Scientist: A glutamate on a loop of our target, the TrbM protein from Gammaproteobacteria, meets both the CDRs and the framework of the starting nanobody.

The target is: MKKTLLSTAFLCITASVSVPAQADNACKVVICLFGKMTGTSGGAGCHSAEKQFFSLNAFKKREHFNPAKTFALRQAFLGECIEADPATVSQVLSQFGRIRG

The starting binder is: QVQLVESGGGLVQAGGSLRLSCAASGFTGSIQATAWYRQAPGKEREWVAAIYTGSGSTKYADSVKGRFTISRDNAKNTVYLQMNSLKPEDTAVYYCYVRTYNNYWGQGTQVTVSA

The two are predicted to dock like this:
């Protein structure tokens, strides 16, 4: 009991075999936005995934929208999806990475 | 019904080779990528390699580059992981993973590399 508290008390994330939630969301976004670009369906849950992506916005001093920093935030977010082809991520970011959500 | 069936695991001496297979069936939507993950005892699951469905390009974890090769046979809907120059550190349960909008995992195949 005492010597196992160290390892078990921190399993709120669990020794899960699943993909972390942030990485999973990033993969959904790539699929959904690439589908939007190519005219293919990304799936039923794409509205929510797209909303999460476009909620990533950065601002300059005095709350002016910062397209370059917004691109960097979205790039970092999508980069968590190992299963997304870097070429596909680049195309998605080229089209959607700098526009205010 | 989506099914992923892994095979090809086993016991091998260090320096040896194994080929893992992942046969996929029942997918109706687009597959973005197929990947291999592994989990050693007492460690977190780690990504090993991926093959992207559209481009066919591949990506590897640094720990396996030059030793492992992922490939796909589209006619059989099967992805392979060729593992050469195996080390004891490669001992793990290897999981096939298919990325669509949803996540699909195989049940895993044990690979044990003896010194």
């Amino acid at each position: 009991m005492k010597k196992t508290l160290l390892s078990t008390a921190f399993l709120c994330i669990t020794a899960s075999v699943s993909v972390p939630a942030q990485a999973d969301n990033a993969c959904k976004v790539v699929i959904c936005l690439f589908g939007k670009m190519t005219g293919t369906s990304g799936g039923a849950g794409c509205h929510s995934a797209e909303k999460q992506f476009f909620s990533l916005n950065a601002f300059k001093k005095r709350e002016h929208f910062n397209p370059a920093k917004t691109f960097a935030l979205r790039q970092a977010f999508l980069g968590e999806c190992i299963e997304a082809d870097p070429a596909t991520v680049s195309q998605v970011l080229s089209q959607f990475g700098r526009i205010r959500g | 019904q989506v099914q992923l069936v892994e095979s090809g695991g086993g016991l091998v001496q260090a320096g040896g080779s194994l080929r893992l297979s992942c046969a996929a069936s029942g997918f109706t939507g687009s597959i973005q990528a197929t990947a291999w993950y592994r989990q050693a005892p007492g460690k977190e699951r780690e990504w090993v390699a991926a093959i992207y469905t559209g481009s066919g390009s591949t990506k590897y974890a640094d720990s396996v580059k030059g030793r492992f090769t992922i490939s796909r046979d589209n006619a059989k809907n099967t992805v392979y992981l060729q593992m050469n120059s195996l080390k004891p550190e490669d001992t793990a349960v290897y999981y096939c993973y298919v990325r669509t909008y949803n996540n699909y995992w195989g049940q895993g195949t044990q690979v044990t590399v003896s010194a």

Colleague: That is target E83, with both chains numbered sequentially rather than by an antibody scheme. Every structure and outcome here is computed, and none comes from an assay. Each design is compared with its parent, the best so far.

Scientist: What do Q32H in CDR1 and Y52S in CDR2 do? Q32 touches target I31, E83 and A84; Y52 lies along target E83 to P86 and hydrogen-bonds to the I82 backbone.

Colleague: The design is predicted to bind better and becomes the parent. H32 keeps target I31, and S52 hydrogen-bonds to target D85. The pose shifts: binder Y37 loses its bond to target E83, but binder K59 gains bonds to the target backbone, which may compensate.

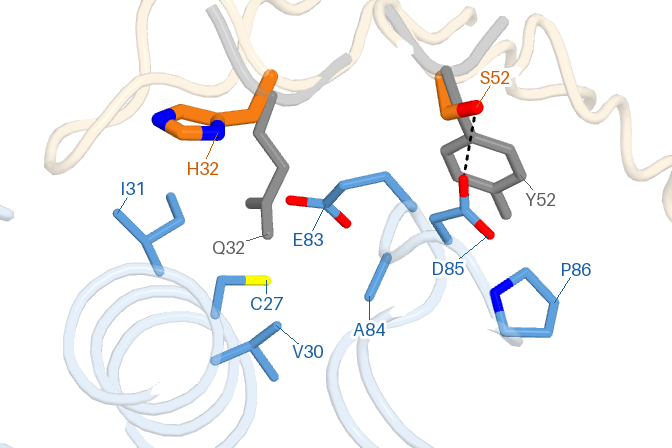
Y52S and Q32H near target I31, E83 and D85, with old side chains gray, new ones orange and target residues blue. Here and below, any dashes link polar atoms that lie close in one sampled model; the text counts only contacts that most of the models share.

Scientist: And Y97A with R99G, in CDR3? Y97 hydrogen-bonds to target E83, while R99 forms salt bridges with target D24 and E83.

Colleague: Predicted affinity is far lower, and no reliable pose emerges. Stripping both side chains probably leaves those acids short of partners.

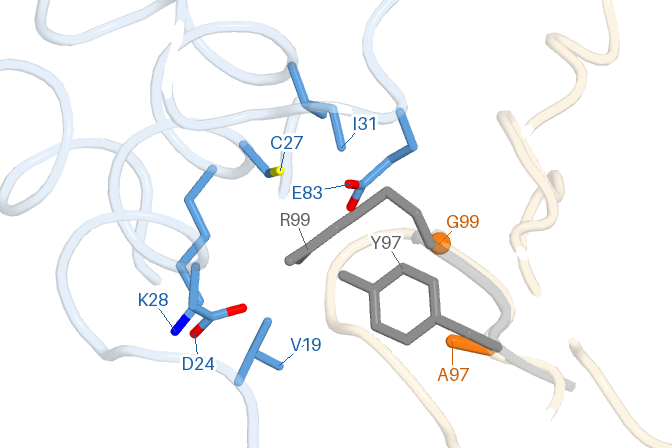
R99G and Y97A overlaid on the parent's pose, near target D24 and E83.

Scientist: What about S52D and R99K? S52 bonds to target D85, and R99 spans the same two acids.

Colleague: By the model, binding is far less likely, with no dependable placement. Aspartate may repel target D85, and lysine may lack arginine's bridging geometry.

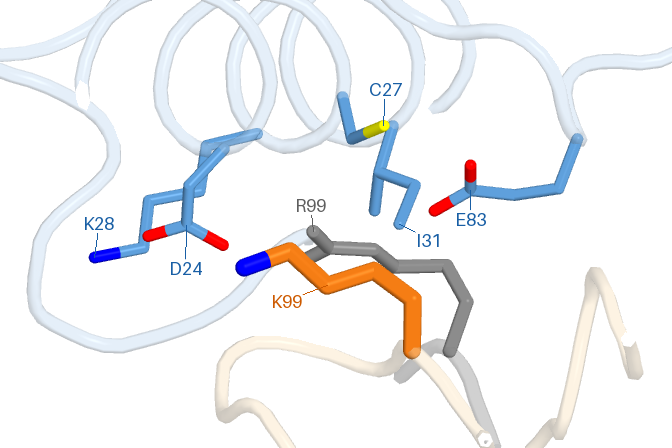
R99K overlaid on the parent's pose, near target D24 and E83.

Scientist: S57F in CDR2 and N102Y in CDR3? S57 grazes target D85 and P86, and N102 grazes target K28.

Colleague: The pair is predicted to bind much worse, and its pose is uncertain. Such faint contacts explain little, though the rings might crowd the interface.

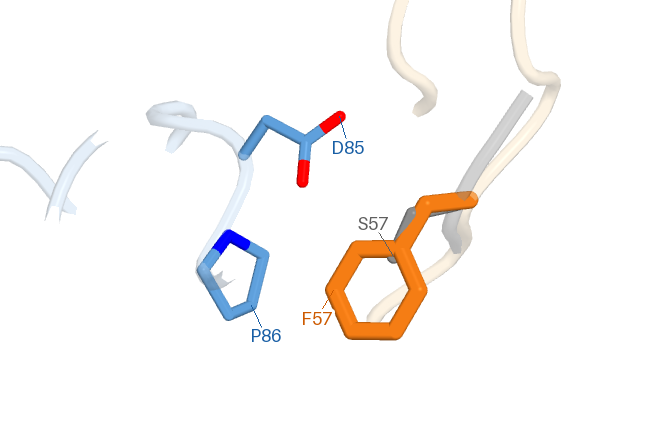
S57F beside target D85 and P86.

Scientist: How do S52F and CDR3's N103R fare? S52 hydrogen-bonds to target D85, and N103 to target D24.

Colleague: Predicted affinity is higher, so both carry forward. F52 rests against target A84 and D85, while R103 touches target V19 and forms a salt bridge with D24. In the shifted pose, binder H32 reaches target T88 and the D85 backbone, though binder A33, W47 and A50 lose contacts. Charge pairing and ring packing may both contribute.

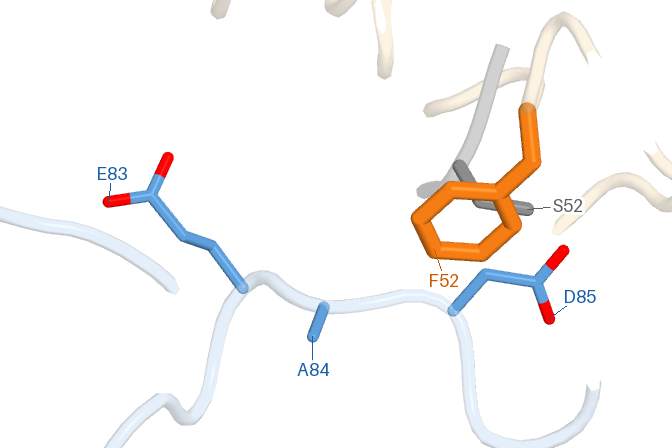
S52F beside target E83, A84 and D85.

Scientist: Take S30R in CDR1 and Y101F in CDR3. S30 has no lasting contact; Y101 sits against target K28, C32, G45 and C46, hydrogen-bonding to the G45 backbone.

Colleague: This is predicted to bind far worse. F101 keeps the packing but loses the hydrogen bond, and as the pose shifts, binder H32 loses its recent gains. The missing hydroxyl is a plausible cause, though R30, which stays free, cannot be excluded.

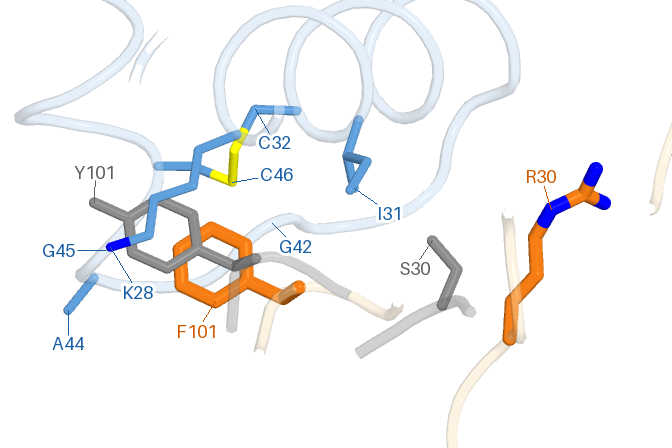
Y101F and S30R, with target K28, C32, G45 and C46.

Scientist: And S57R with CDR3's T100I? S57 just brushes target D85, as T100 does target I31.

Colleague: The model finds binding much less likely and settles on no pose. Those light contacts don't explain why.

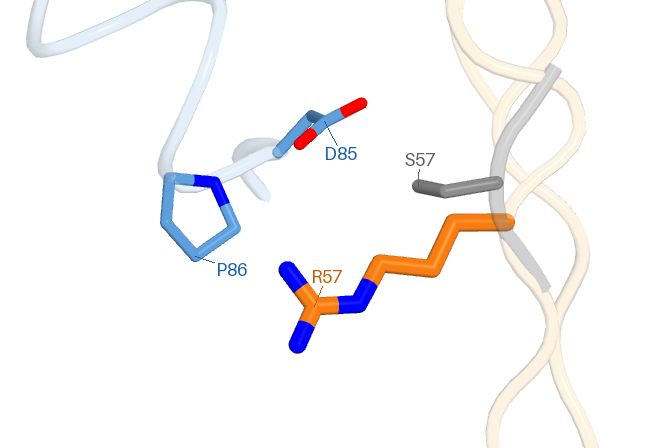
S57R beside target D85 and P86.

Scientist: What of S30E and Y97H? S30 is free, and Y97 bonds to target E83.

Colleague: Predicted affinity is about unchanged, so the parent stays. E30 finds no partner, while H97 keeps the bond and packing with target E83, suggesting another polar ring can serve.

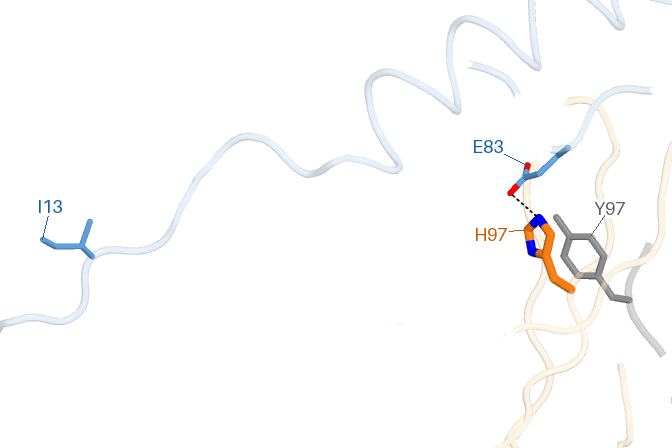
Y97H with target I13 and E83.

Scientist: Y101K and R103Q? Y101 holds the target's G45 loop, and R103 pairs with target D24.

Colleague: The design is predicted to bind much worse and cannot be placed reliably. Losing a ring and a salt bridge together is the likely cost.

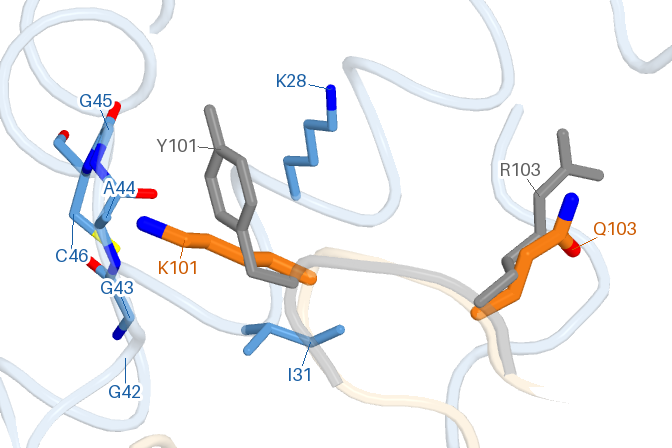
Y101K and R103Q overlaid on the parent's pose, near target K28, G45 and C46.

Scientist: In CDR2, what about F52K and K59W? F52 covers target A84 and D85; K59 now only skims target P86.

Colleague: Predicted affinity is far lower, with the pose unresolved. Lysine may pack less well than the ring, or tryptophan may be too bulky.

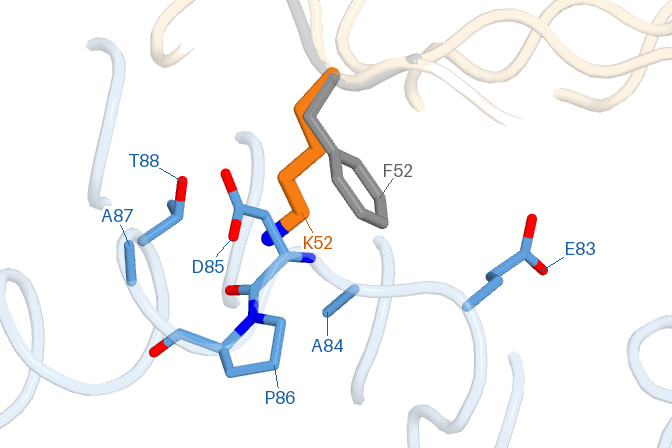
F52K overlaid on the parent's pose, near target A84, D85 and P86.

Scientist: G29I in CDR1, with R103T? G29 has no stable partner, while R103 meets target V19 and D24.

Colleague: Binding is far less likely by the model, which gives no trustworthy pose. Threonine cannot keep the salt bridge, and isoleucine might also disturb CDR1.

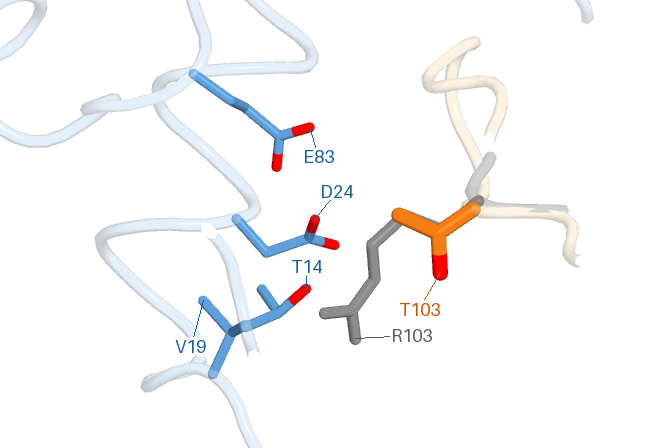
R103T overlaid on the parent's pose, near target V19 and D24.

Scientist: How about S30T and R99I? S30 is unengaged; R99 bridges target D24 and E83.

Colleague: It is predicted to bind worse. The binder docks differently, with I99 against target I31 and F34 and T30 still free. Hydrophobic packing apparently doesn't replace the salt bridges.

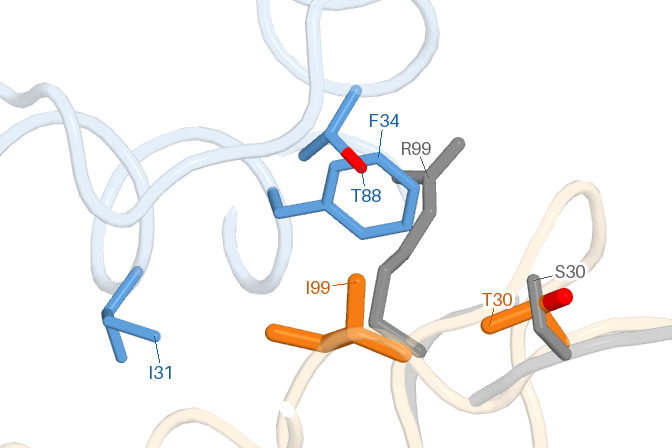
R99I and S30T near target I31, F34 and T88, with the parent overlaid on the new pose.

Scientist: And R99I with Y97N, where both old residues engage target E83?

Colleague: Predicted affinity is again lower. In an altered pose, I99 meets target I31 and F34, and N97 holds nothing steadily. Losing both links to that glutamate probably matters.

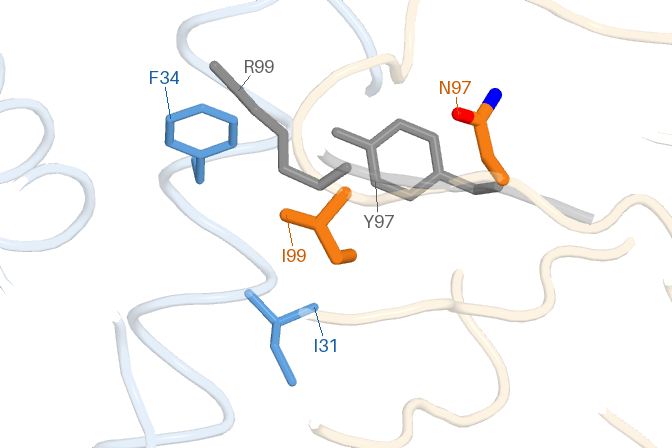
R99I and Y97N near target I31 and F34, with the parent overlaid on the new pose.

Scientist: S57P and Y101L? S57 brushes target D85, and Y101 bonds to the backbone of target G45.

Colleague: This pair is predicted to bind far worse. P57 touches target D85; L101 packs against target K28, G43, G45 and C46 without the hydrogen bond. The pose shifts and binder H32 loses contacts, echoing the Y101F design and hinting that packing alone is insufficient.

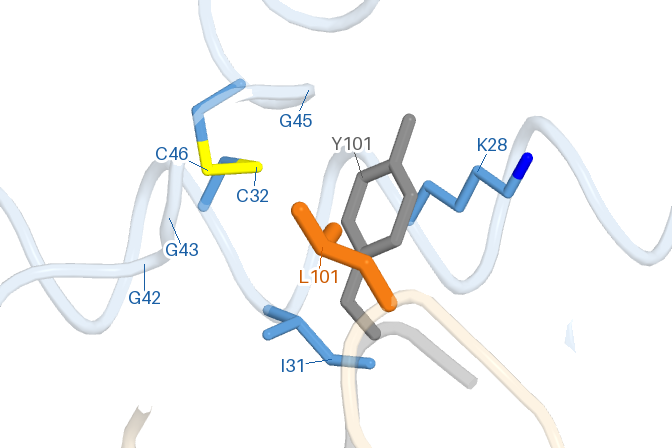
Y101L among target K28, G43, G45 and C46.

Scientist: What about CDR2's S55A with R99P? S55 hydrogen-bonds to target D85, and R99 pairs with target D24 and E83.

Colleague: By the model it is much less likely to bind, and no clear pose forms. All three acids lose a partner, and proline may distort CDR3.

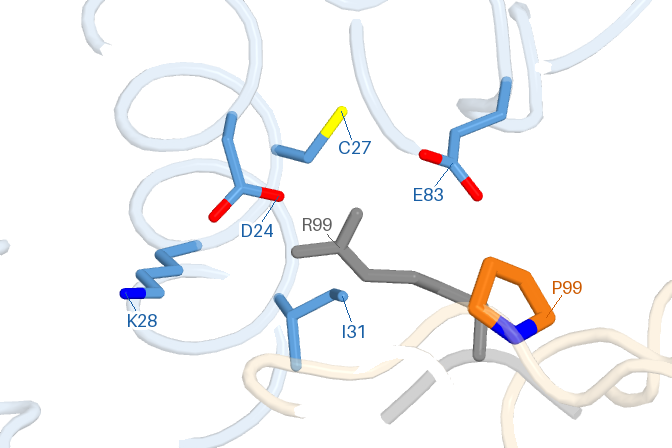
R99P overlaid on the parent's pose, near target D24 and E83.

Scientist: Y101T and R103Y? Y101 lies between target K28 and the G45 loop; R103 meets target V19 and D24.

Colleague: Predicted affinity is much lower, with no convincing pose. Threonine is probably too short for the ring's job, and tyrosine lacks arginine's charge.

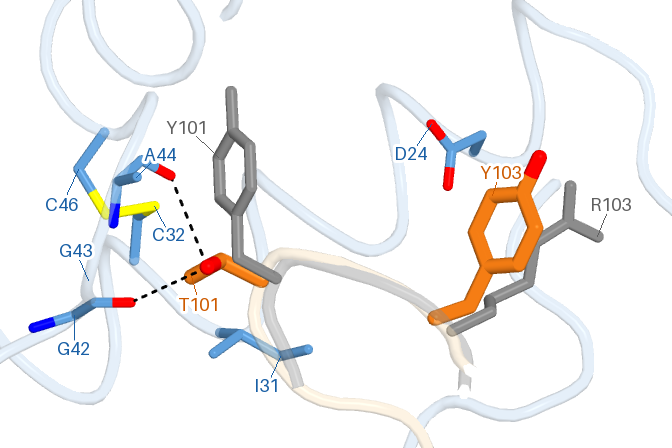
Y101T and R103Y with target D24, C32 and C46.

Scientist: And CDR1's T28V with R99Y? T28 has no lasting contact, while R99 links target D24 and E83.

Colleague: The design is predicted to bind far worse. It sits differently, with Y99 on target F34 and V28 free, again suggesting the salt bridges help orient the binder.

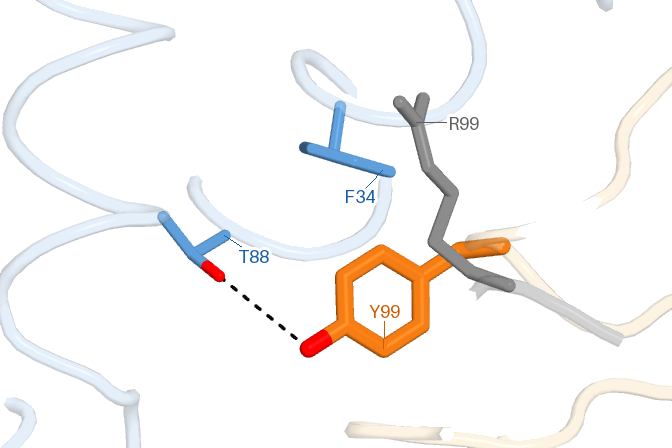
R99Y near target F34 and T88, with the parent overlaid on the new pose.

Scientist: What do G29Y in CDR1 and G54S in CDR2 do? Neither glycine touches the target steadily.

Colleague: The design is predicted to bind better, and both mutations are kept. Y29 lies along target S41, G42 and G43, S54 meets target F34, and binder Y101 gains target G43. Either or both may help by widening the interface while existing contacts survive.

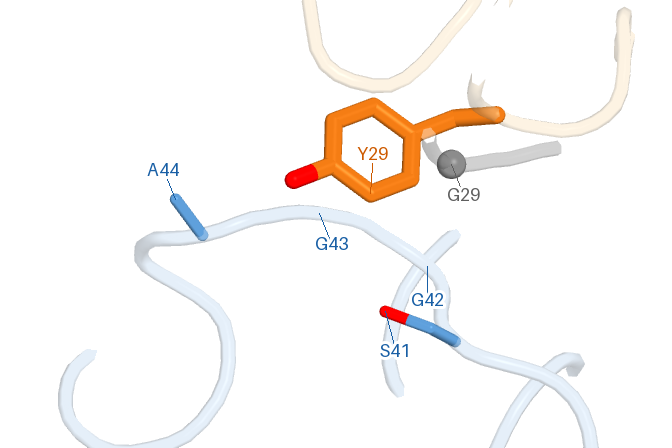
G29Y beside target S41, G42, G43 and A44.

Scientist: Which design is best overall?

Colleague: That one, carrying G29Y, Q32H, Y52F, G54S and N103R relative to the start. Its predicted affinity is far higher than the starting binder's, and its interface is modelled with confidence.

Its sequence is: QVQLVESGGGLVQAGGSLRLSCAASGFTYSIHATAWYRQAPGKEREWVAAIFTSSGSTKYADSVKGRFTISRDNAKNTVYLQMNSLKPEDTAVYYCYVRTYNRYWGQGTQVTVSA

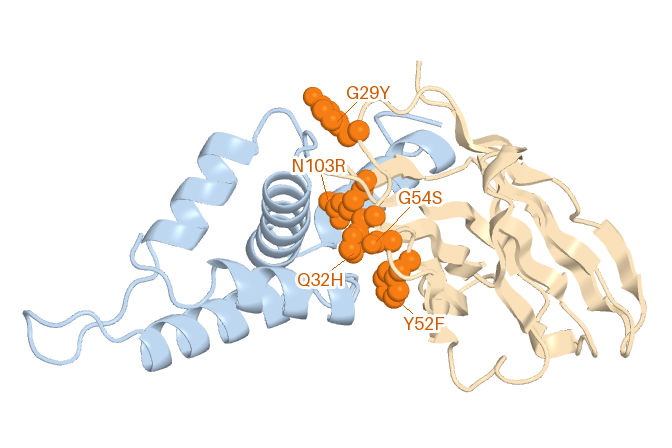
The final complex, with the target pale blue, the binder pale orange and side chains that differ from the start as orange spheres.

Scientist: So what does this target want from a binder?

Colleague: The predictions favor a CDR3 that satisfies its acids: R99 bridging target D24 and E83, R103 pairing with D24, and a hydrogen-bonding ring, tyrosine or histidine, at 97 against E83. At binder 101 they favor tyrosine, which both packs and bonds to the backbone of target G45. Around that core, binder H32, F52 and S55 cover target D85, while Y29 reaches the target's glycine-rich loop and a small S54 meets target F34.

They disfavor replacing binder R99 or Y101, even with close relatives, or removing the charge at 103. Designs with a charge at 52, or phenylalanine, arginine or proline at 57, also fare poorly in the model. Since the mutations all come in pairs, each single-position preference remains an inference.